The target was a putative conserved protein of the DUF497 family, from Pseudomonadota.

Target sequence: MVAPTLRKLLAAFTFCMHNKLMNIDFDPAKDAANREKHGVALSEAENMEWDTLWAFPDERKHYGEERMVGFAYIGLRLYCVVYTDRADARRVISLRKANTREMKRYAEA

Starting antibody Fv, numbered sequentially along each chain: VH: DVHLQESGPGLVKPSQSLSLTCYVTGYSVTDLNRLTWIRQFPGNKLEWMGYILLGGQTNYNPSLKNRISITRDTSKNQFFLKLNSVTAEDTASYYCAAGRDDEDEPRMYWGQGTTLTVSS VL: QIVLTQSPAIMSASPGEKVTLTCSASSTLSKNLFYWYQQKPGSSPKLWIYSSSNLASGVPARFSGSGSGTSYSLTISSLEAEDGASYFCHQNRRNTMTFGGGTKLEIK

Predicted complex (target, then binder):
Amino acid sequence: MVAPTLRKLLAAFTFCMHNKLMNIDFDPAKDAANREKHGVALSEAENMEWDTLWAFPDERKHYGEERMVGFAYIGLRLYCVVYTDRADARRVISLRKANTREMKRYAEA
Amino acid sequence: DVHLQESGPGLVKPSQSLSLTCYVTGYSVTDLNRLTWIRQFPGNKLEWMGYILLGGQTNYNPSLKNRISITRDTSKNQFFLKLNSVTAEDTASYYCAAGRDDEDEPRMYWGQGTTLTVSS
Amino acid sequence: QIVLTQSPAIMSASPGEKVTLTCSASSTLSKNLFYWYQQKPGSSPKLWIYSSSNLASGVPARFSGSGSGTSYSLTISSLEAEDGASYFCHQNRRNTMTFGGGTKLEIK
């Protein structure tokens, strides 16, 4: 008697949460490291086009929380962001320009 | 290099839909990103309308969201604009544009533009 | 929505003069997402300056860009006849992308 499956409803809810989180936060120490390593402030993720994000789970060994690796534009350039979603914020862990291979995969997705 | 060219009817009556085609040559649309429409009003004001990604995801200017549709056909190397319920305020030159992700410089390649007039 | 204001709408200058075009914003922008476009009559806009101060490929060295916050400028150190065009500022922040109204630079 249930038209949609619970899994489809949960997936739709997760997608809405994922794409409607507009509050960006980050750890100041991670921001300093990201600026040193990549020359990019984590606050630039506030300008990211999250509505066109292509994201998948980060399969590297992390315990205690699910991290996501995503690709989306900031301005005219594609970026790679590592983040985790929390109840009222998206926590950005790292941010860098996408490389050529990643840009091509994004265009083909 | 990348060449884009717009084509459309030139004249559309109020309350109808305008439809434009962007023809792409020199590159496959599968090697381009952010297949984009921009318009320029009389008086020179430019307005970004929206884009479509190769995977079909779209991003539209909120002011147009309820009237705009951008689609593509990769087999024809083309993408399209449809704008519903037009009024005289939609009279403008319409440009298609696209980017290449293999360049460090954030450049968009623009078509020549086509003028569309909404008039009785 | 962020409003970009360019004044004056029309500016005239002679070859050899220094010309400065200005663009002001209704709120603070990221200078990394601030651009200038040049458009000649009958042609589409061309990227001229990106990230507020970097010249696009093929742009003559007499052009420069500067600014931060809400105030940005494009400067031509010694005007050439070929520089006559309309110049538009542009900010590219997600779905609030906007353009200035443009300044038409006329060569005397």
């Amino acid at each position: 008697m249930v038209a949609p499956t619970l899994r489809k409803l949960l997936a739709a809810f997760t997608f809405c949460m994922h794409n409607k989180l507009m509050n960006i936060d980050f750890d100041p120490a991670k921001d300093a490291a990201n600026r040193e390593k990549h020359g990019v402030a984590l606050s630039e993720a506030e300008n990211m086009e999250w509505d066109t994000l292509w994201a998948f789970p980060d399969e590297r060994k992390h315990y205690g929380e699910e991290r996501m690796v995503g690709f989306a534009y900031i301005g005219l350039r594609l970026y790679c962001v590592v983040y985790t979603d929390r109840a009222d914020a998206r926590r950005v862990i790292s941010l860098r320009k996408a490389n050529t291979r990643e840009m091509k995969r994004y265009a083909e997705a | 290099d990348v060449h884009l060219q717009e084509s459309g009817p030139g004249l559309v009556k109020p309350s109808q839909s305008l439809s434009l085609t962007c023809y792409v040559t020199g590159y496959s649309v599968t090697d381009l990103n952010r297949l984009t429409w921009i318009r320029q009003f009389p008086g020179n004001k430019l307005e970004w309308m929206g884009y479509i990604l190769l995977g079909g995801q779209t991003n539209y200017n909120p002011s147009l969201k309820n009237r705009i549709s951008i689609t593509r056909d990769t087999s024809k190397n083309q993408f399209f604009l449809k704008l519903n319920s037009v009024t005289a305020e939609d009279t403008a030159s319409y440009y298609c544009a696209a980017g290449r992700d293999d360049e460090d410089e954030p450049r968009m390649y623009w078509g020549q533009g086509t003028t569309l007039t909404v008039s009785s | 929505q962020i409003v970009l204001t360019q004044s004056p709408a029309i500016m005239s200058a002679s070859p050899g003069e220094k010309v400065t075009l200005t663009c002001s914003a209704s709120s603070t922008l990221s200078k990394n997402l601030f651009y200038w476009y040049q458009q000649k009559p009958g042609s589409s806009p061309k990227l001229w300056i990106y990230s507020s101060s970097n010249l696009a490929s093929g742009v003559p060295a007499r052009f420069s860009g500067s600014g931060s916050g809400t105030s940005y400028s494009l400067t031509i150190s010694s005007l050439e006849a070929e520089d006559g065009a309309s110049y538009f500022c542009h900010q590219n922040r997600r779905n609030t992308m906007t353009f200035g109204g443009g300044t038409k630079l006329e060569i005397k």

No experiment backs these structures or outcomes; all are computed predictions.

The first step swapped heavy-chain leucine 54 to methionine, glycine 55 to asparagine and aspartate 101 to threonine, in a design with no reliable pose to show contacts. Together they tended to improve predicted binding greatly, and the variant became the template. Met54 lay against target Tyr106 and Ala107, Asn55 against Tyr106, and Thr101 against Met103. Uncharged side chains plausibly suited this largely nonpolar helix face.

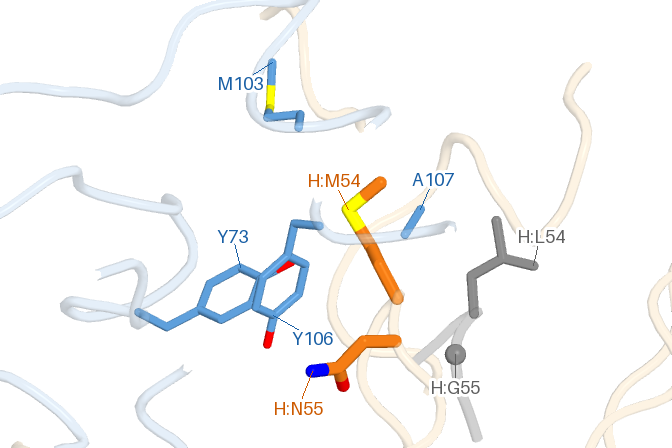
Heavy-chain leucine 54 to methionine and glycine 55 to asparagine, old side chains (gray) overlaid on the new pose (orange), near target Met103, Tyr106 and Ala107 (blue). Only one of the repeated predictions is pictured each time, with dashes for its possible hydrogen bonds; the discussion ignores those that don't recur across predictions.

Next came heavy-chain threonine 101 to phenylalanine and light-chain arginine 94 to asparagine. The threonine had touched target Met103, and the arginine had hydrogen-bonded to the Glu46 and Asn47 backbone. Predicted affinity sank below the template's. Phe101 reached target Arg77, Thr100 and Met103, but Asn94 lost contact, so either ring bulk or lost bonds could have been responsible.

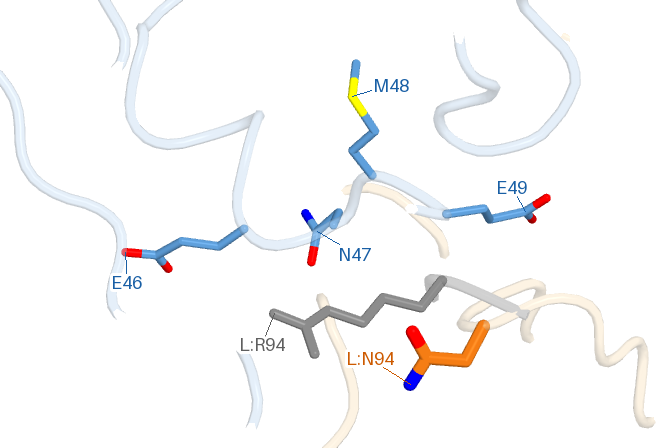
Light-chain arginine 94 to asparagine, near target Glu46 and Asn47.

Heavy-chain asparagine 59 to serine and glutamate 103 to glycine replaced a residue without steady contact and one grazing target Arg77. The binder was expected to bind much as before, and the template stayed. Ser59 brushed target Thr52 and the Gly103 backbone bonded to Arg77, apparently adding little.

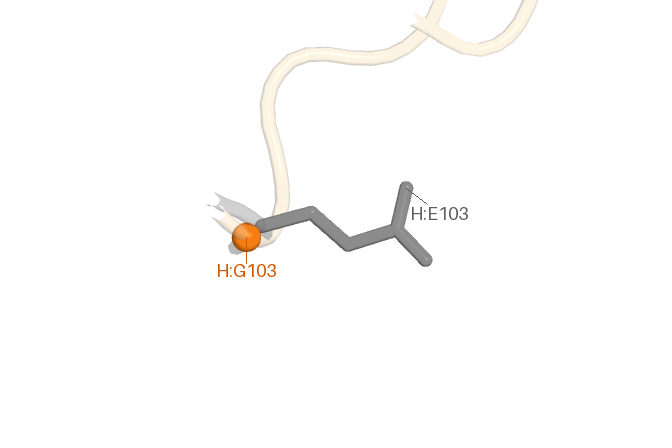
Heavy-chain glutamate 103 to glycine, with no target residue near enough to draw.

Heavy-chain leucine 53 to phenylalanine came with asparagine 55 to glycine. The leucine had rested on target Thr52 and Tyr73, the asparagine on Tyr106. With these swaps, modelled binding weakened sharply. No credible pose remained, perhaps because the ring crowded its site or glycine left Tyr106 unsupported.

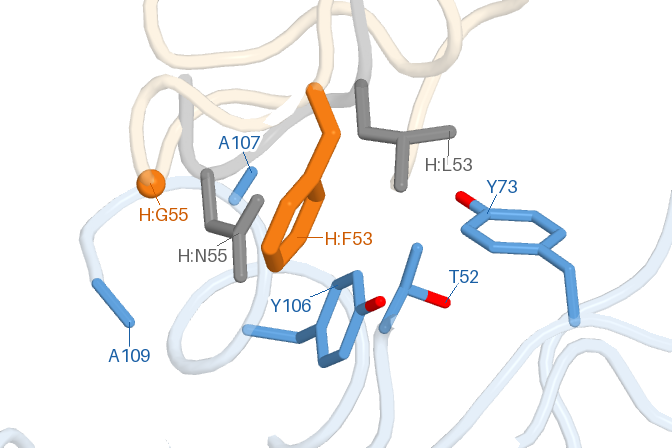
Heavy-chain leucine 53 to phenylalanine and asparagine 55 to glycine, near target Thr52, Tyr73 and Tyr106.

The fifth step combined heavy-chain asparagine 33 to glutamate and leucine 53 to tyrosine with light-chain serine 30 to arginine. The old residues had engaged, respectively, target Tyr73 and the Leu76 backbone, Thr52 and Tyr73, and Asn47. The computed effect was a probable severe impairment. The pose became uncertain, again with a ring at heavy-chain 53, though either new charge might have contributed.

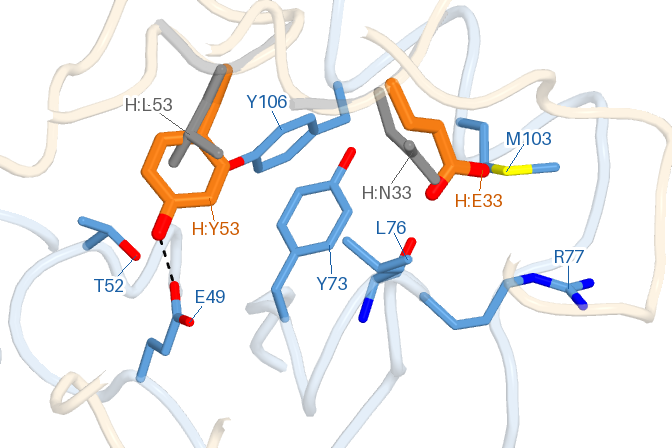
Heavy-chain asparagine 33 to glutamate and leucine 53 to tyrosine, near target Thr52, Tyr73 and Leu76.

Consider heavy-chain aspartate 104 to asparagine and light-chain leucine 33 to phenylalanine. The aspartate had formed a salt bridge with target Arg77, and the leucine had nestled against Asn47 and Ile74. The pair tended to worsen predicted binding greatly. No dependable pose emerged; losing the charge pair and enlarging a fitted side chain were both plausible causes.

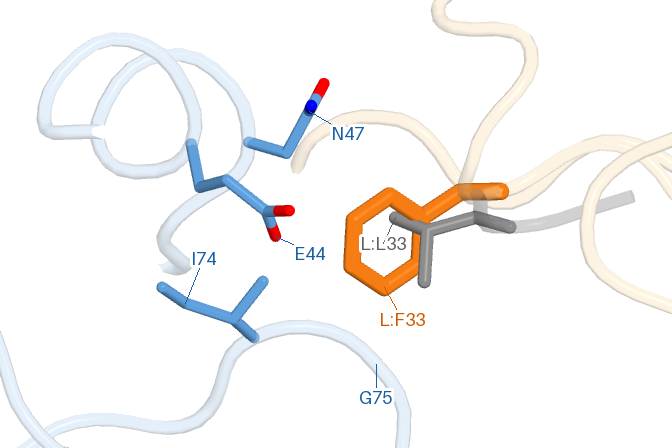
Light-chain leucine 33 to phenylalanine, near target Asn47 and Ile74.

Heavy-chain asparagine 33 to glutamine was paired with asparagine 59 to serine. Only Asn33 had held steady contacts, with target Tyr73 and the Leu76 backbone. Predicted affinity rose, making this the template. Gln33 both touched and hydrogen-bonded to target Tyr73, while heavy-chain Thr101 bonded to the Leu76 backbone and light-chain Asn95 to that of Asp51. Ser59 merely skimmed target Thr52, so the longer amide seemed the likelier contributor.

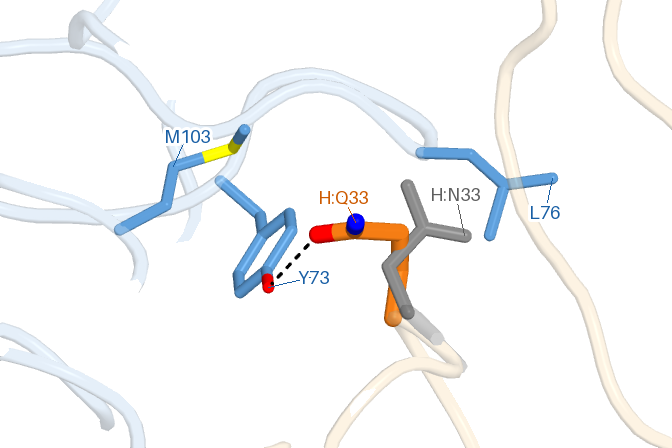
Heavy-chain asparagine 33 to glutamine, near target Tyr73 and Leu76.

Heavy-chain glutamine 33 to tyrosine and light-chain arginine 93 to asparagine altered residues bonded, respectively, to target Tyr73 and to Glu46 and Asn47. The modelled binder might well have bound far less avidly. Tyr33 lay on target Tyr73 and Leu76 and bonded to the Gly75 backbone, but Asn93 hardly reached Asn47, and heavy-chain Asp104 lost a salt bridge to target Lys97. The ring's contacts apparently could not replace the polar ones.

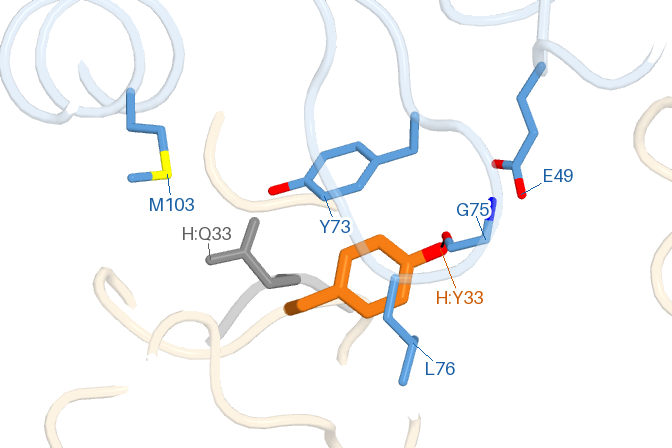
Heavy-chain glutamine 33 to tyrosine, near target Tyr73, Gly75 and Leu76.

Heavy-chain tyrosine 51 to phenylalanine accompanied leucine 53 to proline. The tyrosine had hydrogen-bonded to target Glu49, and the leucine had touched Thr52 and Tyr73. With both, computed binding weakened. Neither replacement kept steady contact, probably because phenylalanine lacked the hydroxyl and proline the reach.

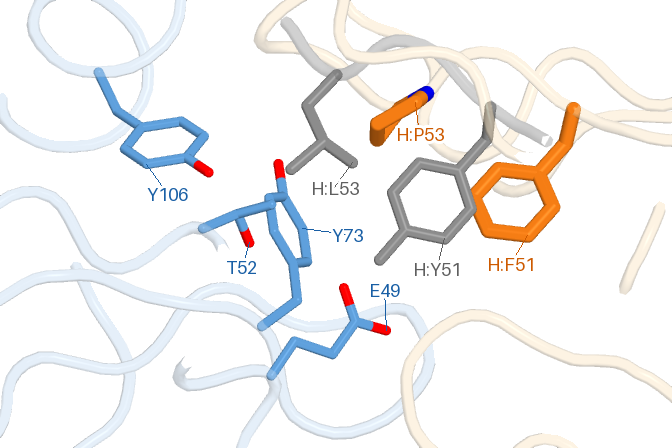
Heavy-chain tyrosine 51 to phenylalanine and leucine 53 to proline, near target Glu49, Thr52 and Tyr73.

The tenth step swapped light-chain leucine 33 to phenylalanine and asparagine 95 to tyrosine. The leucine had met target Asn47 and Ile74; the asparagine had bonded to Thr52 and the Trp50 and Asp51 backbone. The prediction was a probable large impairment. Phe33 additionally touched target Gly75, while Tyr95 lay on Glu49 and Asp51 without those bonds, suggesting that bulk was a poor substitute.

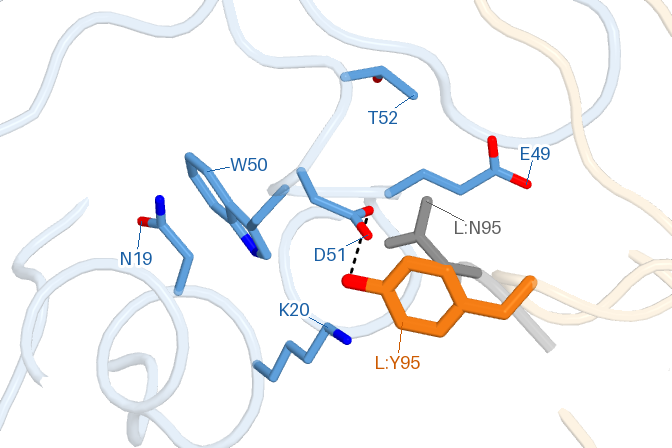
Light-chain asparagine 95 to tyrosine, near target Glu49, Trp50, Asp51 and Thr52.

Consider light-chain serine 30 to asparagine and arginine 94 to isoleucine. The serine had bonded to target Asn47, the arginine to the Glu46 and Asn47 backbone. These tended to worsen modelled binding severely. Asn30 kept its bond, whereas Ile94 only leaned on target Asn47, Met48 and Glu49. The missing backbone bonds may have mattered in this pose.

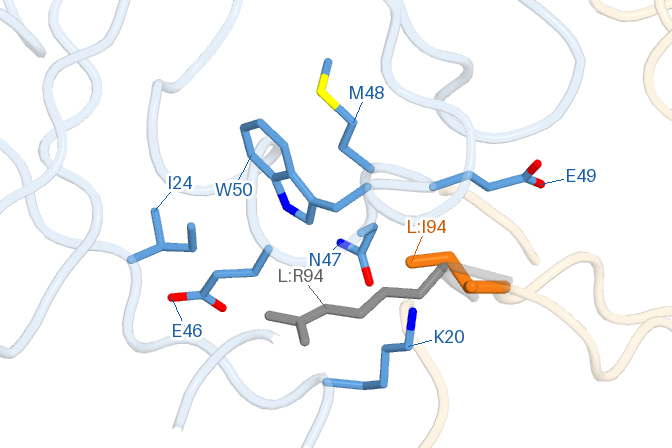
Light-chain arginine 94 to isoleucine, near target Glu46, Asn47, Met48 and Glu49.

Heavy-chain arginine 34 to phenylalanine came with glutamate 103 to glycine. The arginine had salt-bridged target Glu49, bonded to the Gly75 backbone and touched Leu76; the glutamate had no steady partner. Expected affinity climbed above the template's, and both swaps were carried forward. The pose shifted: Phe34 rested on target Leu76, and the Gly103 backbone bonded to Arg77. Heavy-chain Gln33 now met target Arg77 and the Leu78 backbone, while heavy-chain Tyr51 lost its bond to target Glu49. Nonpolar packing and the new seating seemingly outweighed the salt bridge.

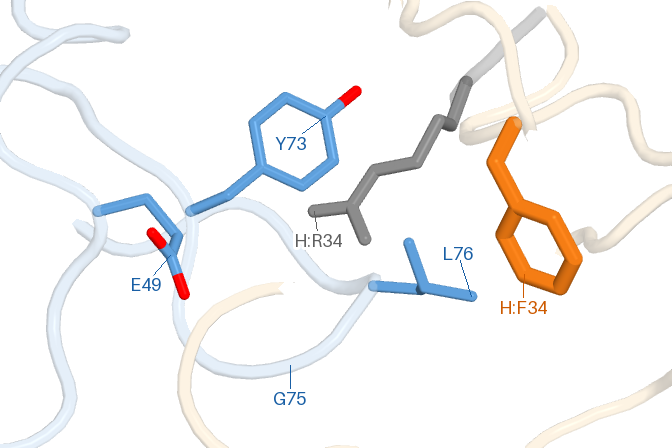
Heavy-chain arginine 34 to phenylalanine, near target Glu49, Gly75 and Leu76.

Heavy-chain aspartate 31 to alanine, asparagine 55 to aspartate and aspartate 104 to methionine followed. The old residues had, respectively, grazed target Lys104, bonded to Tyr106 and salt-bridged Lys97. The binder was predicted to bind far less avidly. It had no trustworthy pose, possibly through losing the salt bridge or placing charge against target Tyr106.

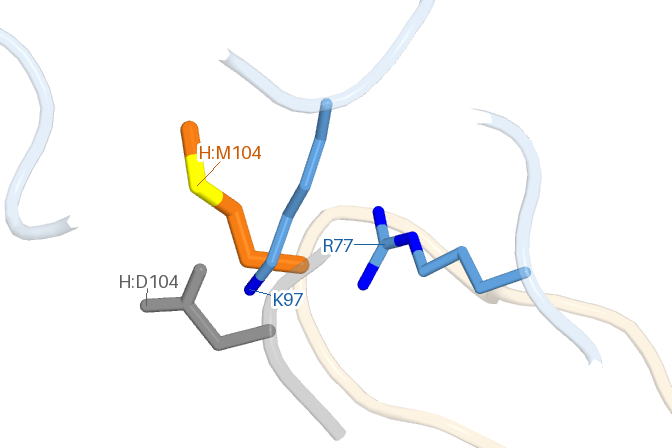
Heavy-chain aspartate 104 to methionine, overlaid on the template's pose near target Arg77 and Lys97.

Light-chain asparagine 32 to tyrosine joined arginine 94 to asparagine. The former had bonded to target Glu44; the latter touched Asn47 and bonded to Glu49 through its own backbone. With these, computed binding held steady, and the template stayed. Tyr32 lay against target Glu44 and Asn94 kept the backbone bond, suggesting that the shifted pose no longer needed this arginine.

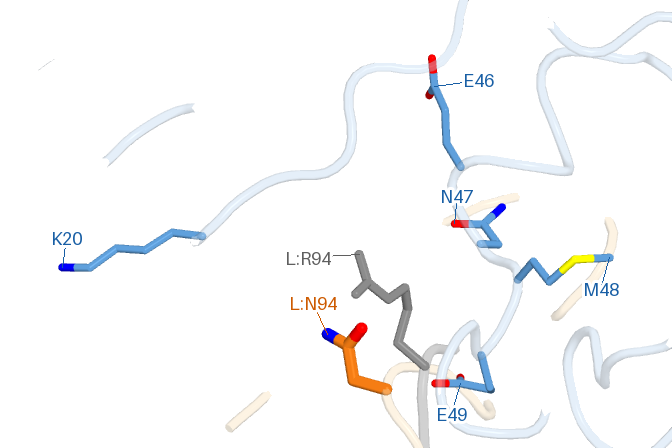
Light-chain arginine 94 to asparagine, near target Asn47 and Glu49.

Heavy-chain threonine 30 to isoleucine and light-chain asparagine 95 to arginine replaced one residue brushing target Ala107 and another whose backbone bonded to Glu49. The modelled effect was a probable wash, and neither was kept. Ile30 still only brushed target Ala107, and Arg95 skimmed Glu49 and Asp51 without a salt bridge. Both positions seemed peripheral in this pose.

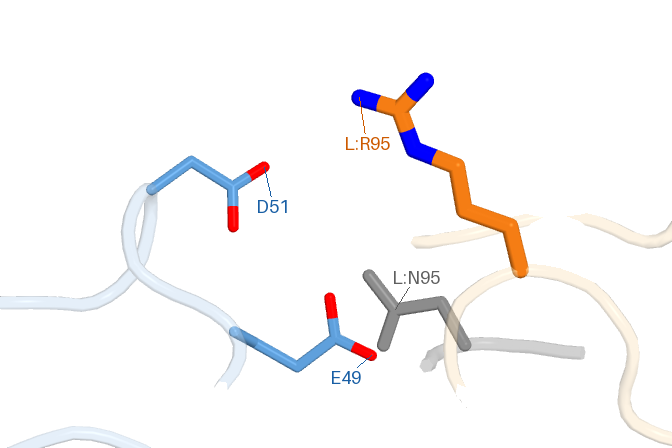
Light-chain asparagine 95 to arginine, near target Glu49 and Asp51.

Consider heavy-chain glutamine 33 to valine and phenylalanine 34 to tryptophan. The glutamine had engaged target Tyr73, Arg77, Leu78 and Met103, and the phenylalanine Leu76. The pair tended to worsen predicted binding greatly. The pose moved, leaving Val33 on target Tyr73 and Leu76 and Trp34 across Glu49, Gly75 and Leu76, while heavy-chain Met54 lost its bond to target Tyr73. Losing the amide or adding a larger ring probably unseated the loops.

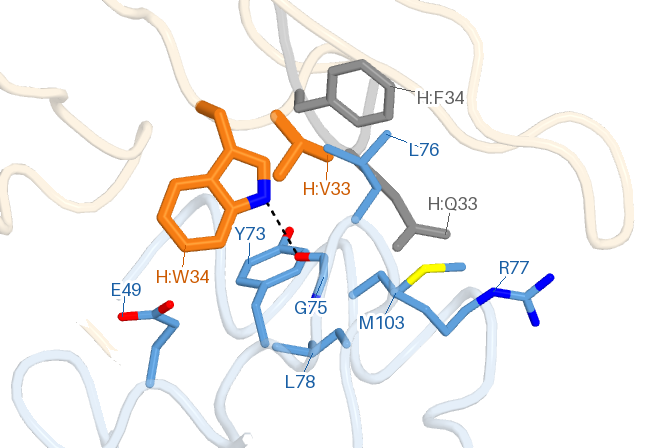
Heavy-chain glutamine 33 to valine and phenylalanine 34 to tryptophan, near target Tyr73, Leu76 and Leu78.

Heavy-chain phenylalanine 34 to valine and light-chain arginine 94 to alanine shortened residues touching target Leu76 and Asn47, respectively. Predicted affinity stayed about level, and the template stood. Val34 still met target Leu76 and the Ala94 backbone still bonded to Glu49, so neither large side chain appeared essential.

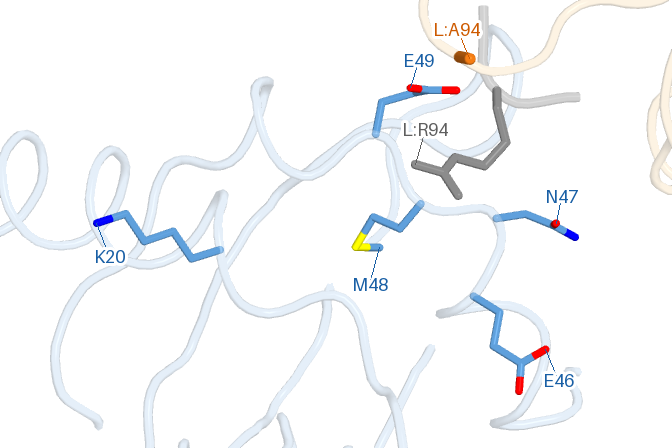
Light-chain arginine 94 to alanine, near target Asn47 and Glu49.

Heavy-chain asparagine 55 to aspartate and light-chain arginine 93 to asparagine changed residues hydrogen-bonded to target Tyr106 and Asn47, respectively. The modelled binder might well have bound much less avidly. Asp55 touched target Tyr106 and Ala107 without bonding, Asn93 scarcely reached Asn47, and heavy-chain Gln33 and Met54 lost their bonds to target Tyr73. Either lost side-chain bond could have loosened the interface.

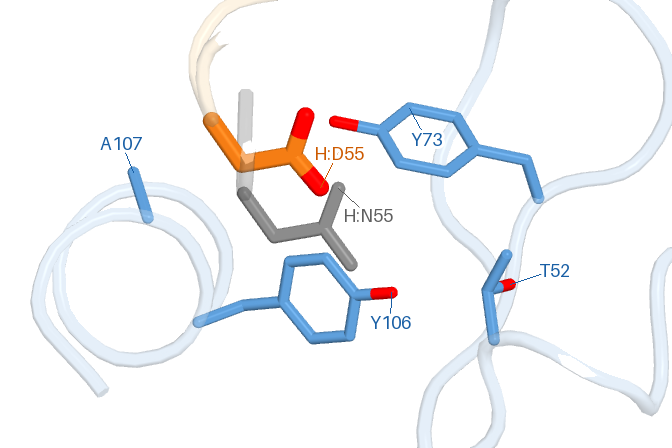
Heavy-chain asparagine 55 to aspartate, near target Tyr106 and Ala107.

The best design was the template from step twelve, with a confidently modelled interface and far better predicted binding than the start. It carried heavy-chain Gln33, Phe34, Met54, Asn55, Ser59, Thr101 and Gly103, with the light chain unchanged.

Final sequence: VH: DVHLQESGPGLVKPSQSLSLTCYVTGYSVTDLQFLTWIRQFPGNKLEWMGYILMNGQTSYNPSLKNRISITRDTSKNQFFLKLNSVTAEDTASYYCAAGRTDGDEPRMYWGQGTTLTVSS VL: QIVLTQSPAIMSASPGEKVTLTCSASSTLSKNLFYWYQQKPGSSPKLWIYSSSNLASGVPARFSGSGSGTSYSLTISSLEAEDGASYFCHQNRRNTMTFGGGTKLEIK

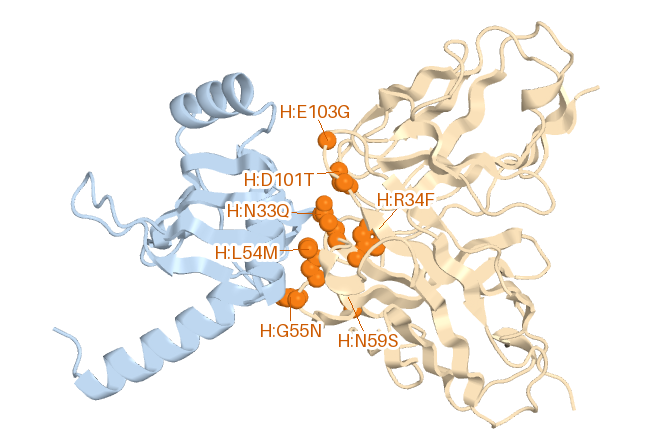
The final complex, with the target pale blue, the binder pale orange and side chains differing from the start as orange spheres.

The predictions favored a heavy chain gripping the target from Tyr73 to Leu78, with a long neutral amide at 33, a nonpolar side chain such as phenylalanine or valine at 34, and leucine at 53. They also favored heavy-chain Met54 and Asn55 against the target helix bearing Tyr106, Thr101 and Gly103 beside target Arg77, and an acid at 104 facing target Lys97. On the light chain, they favored Ser30 and Arg93 bonding to target Asn47, and Leu33 against Ile74. Light-chain 94 and 95 bonded through their backbone in the final pose and tolerated the swaps tried there.

The predictions argued against rings at heavy-chain 53 or light-chain 33, replacing heavy-chain Gln33 or Asn55, neutralizing heavy-chain Asp104, and shortening light-chain Arg93. Because swaps always came in groups, each preference remained an inference.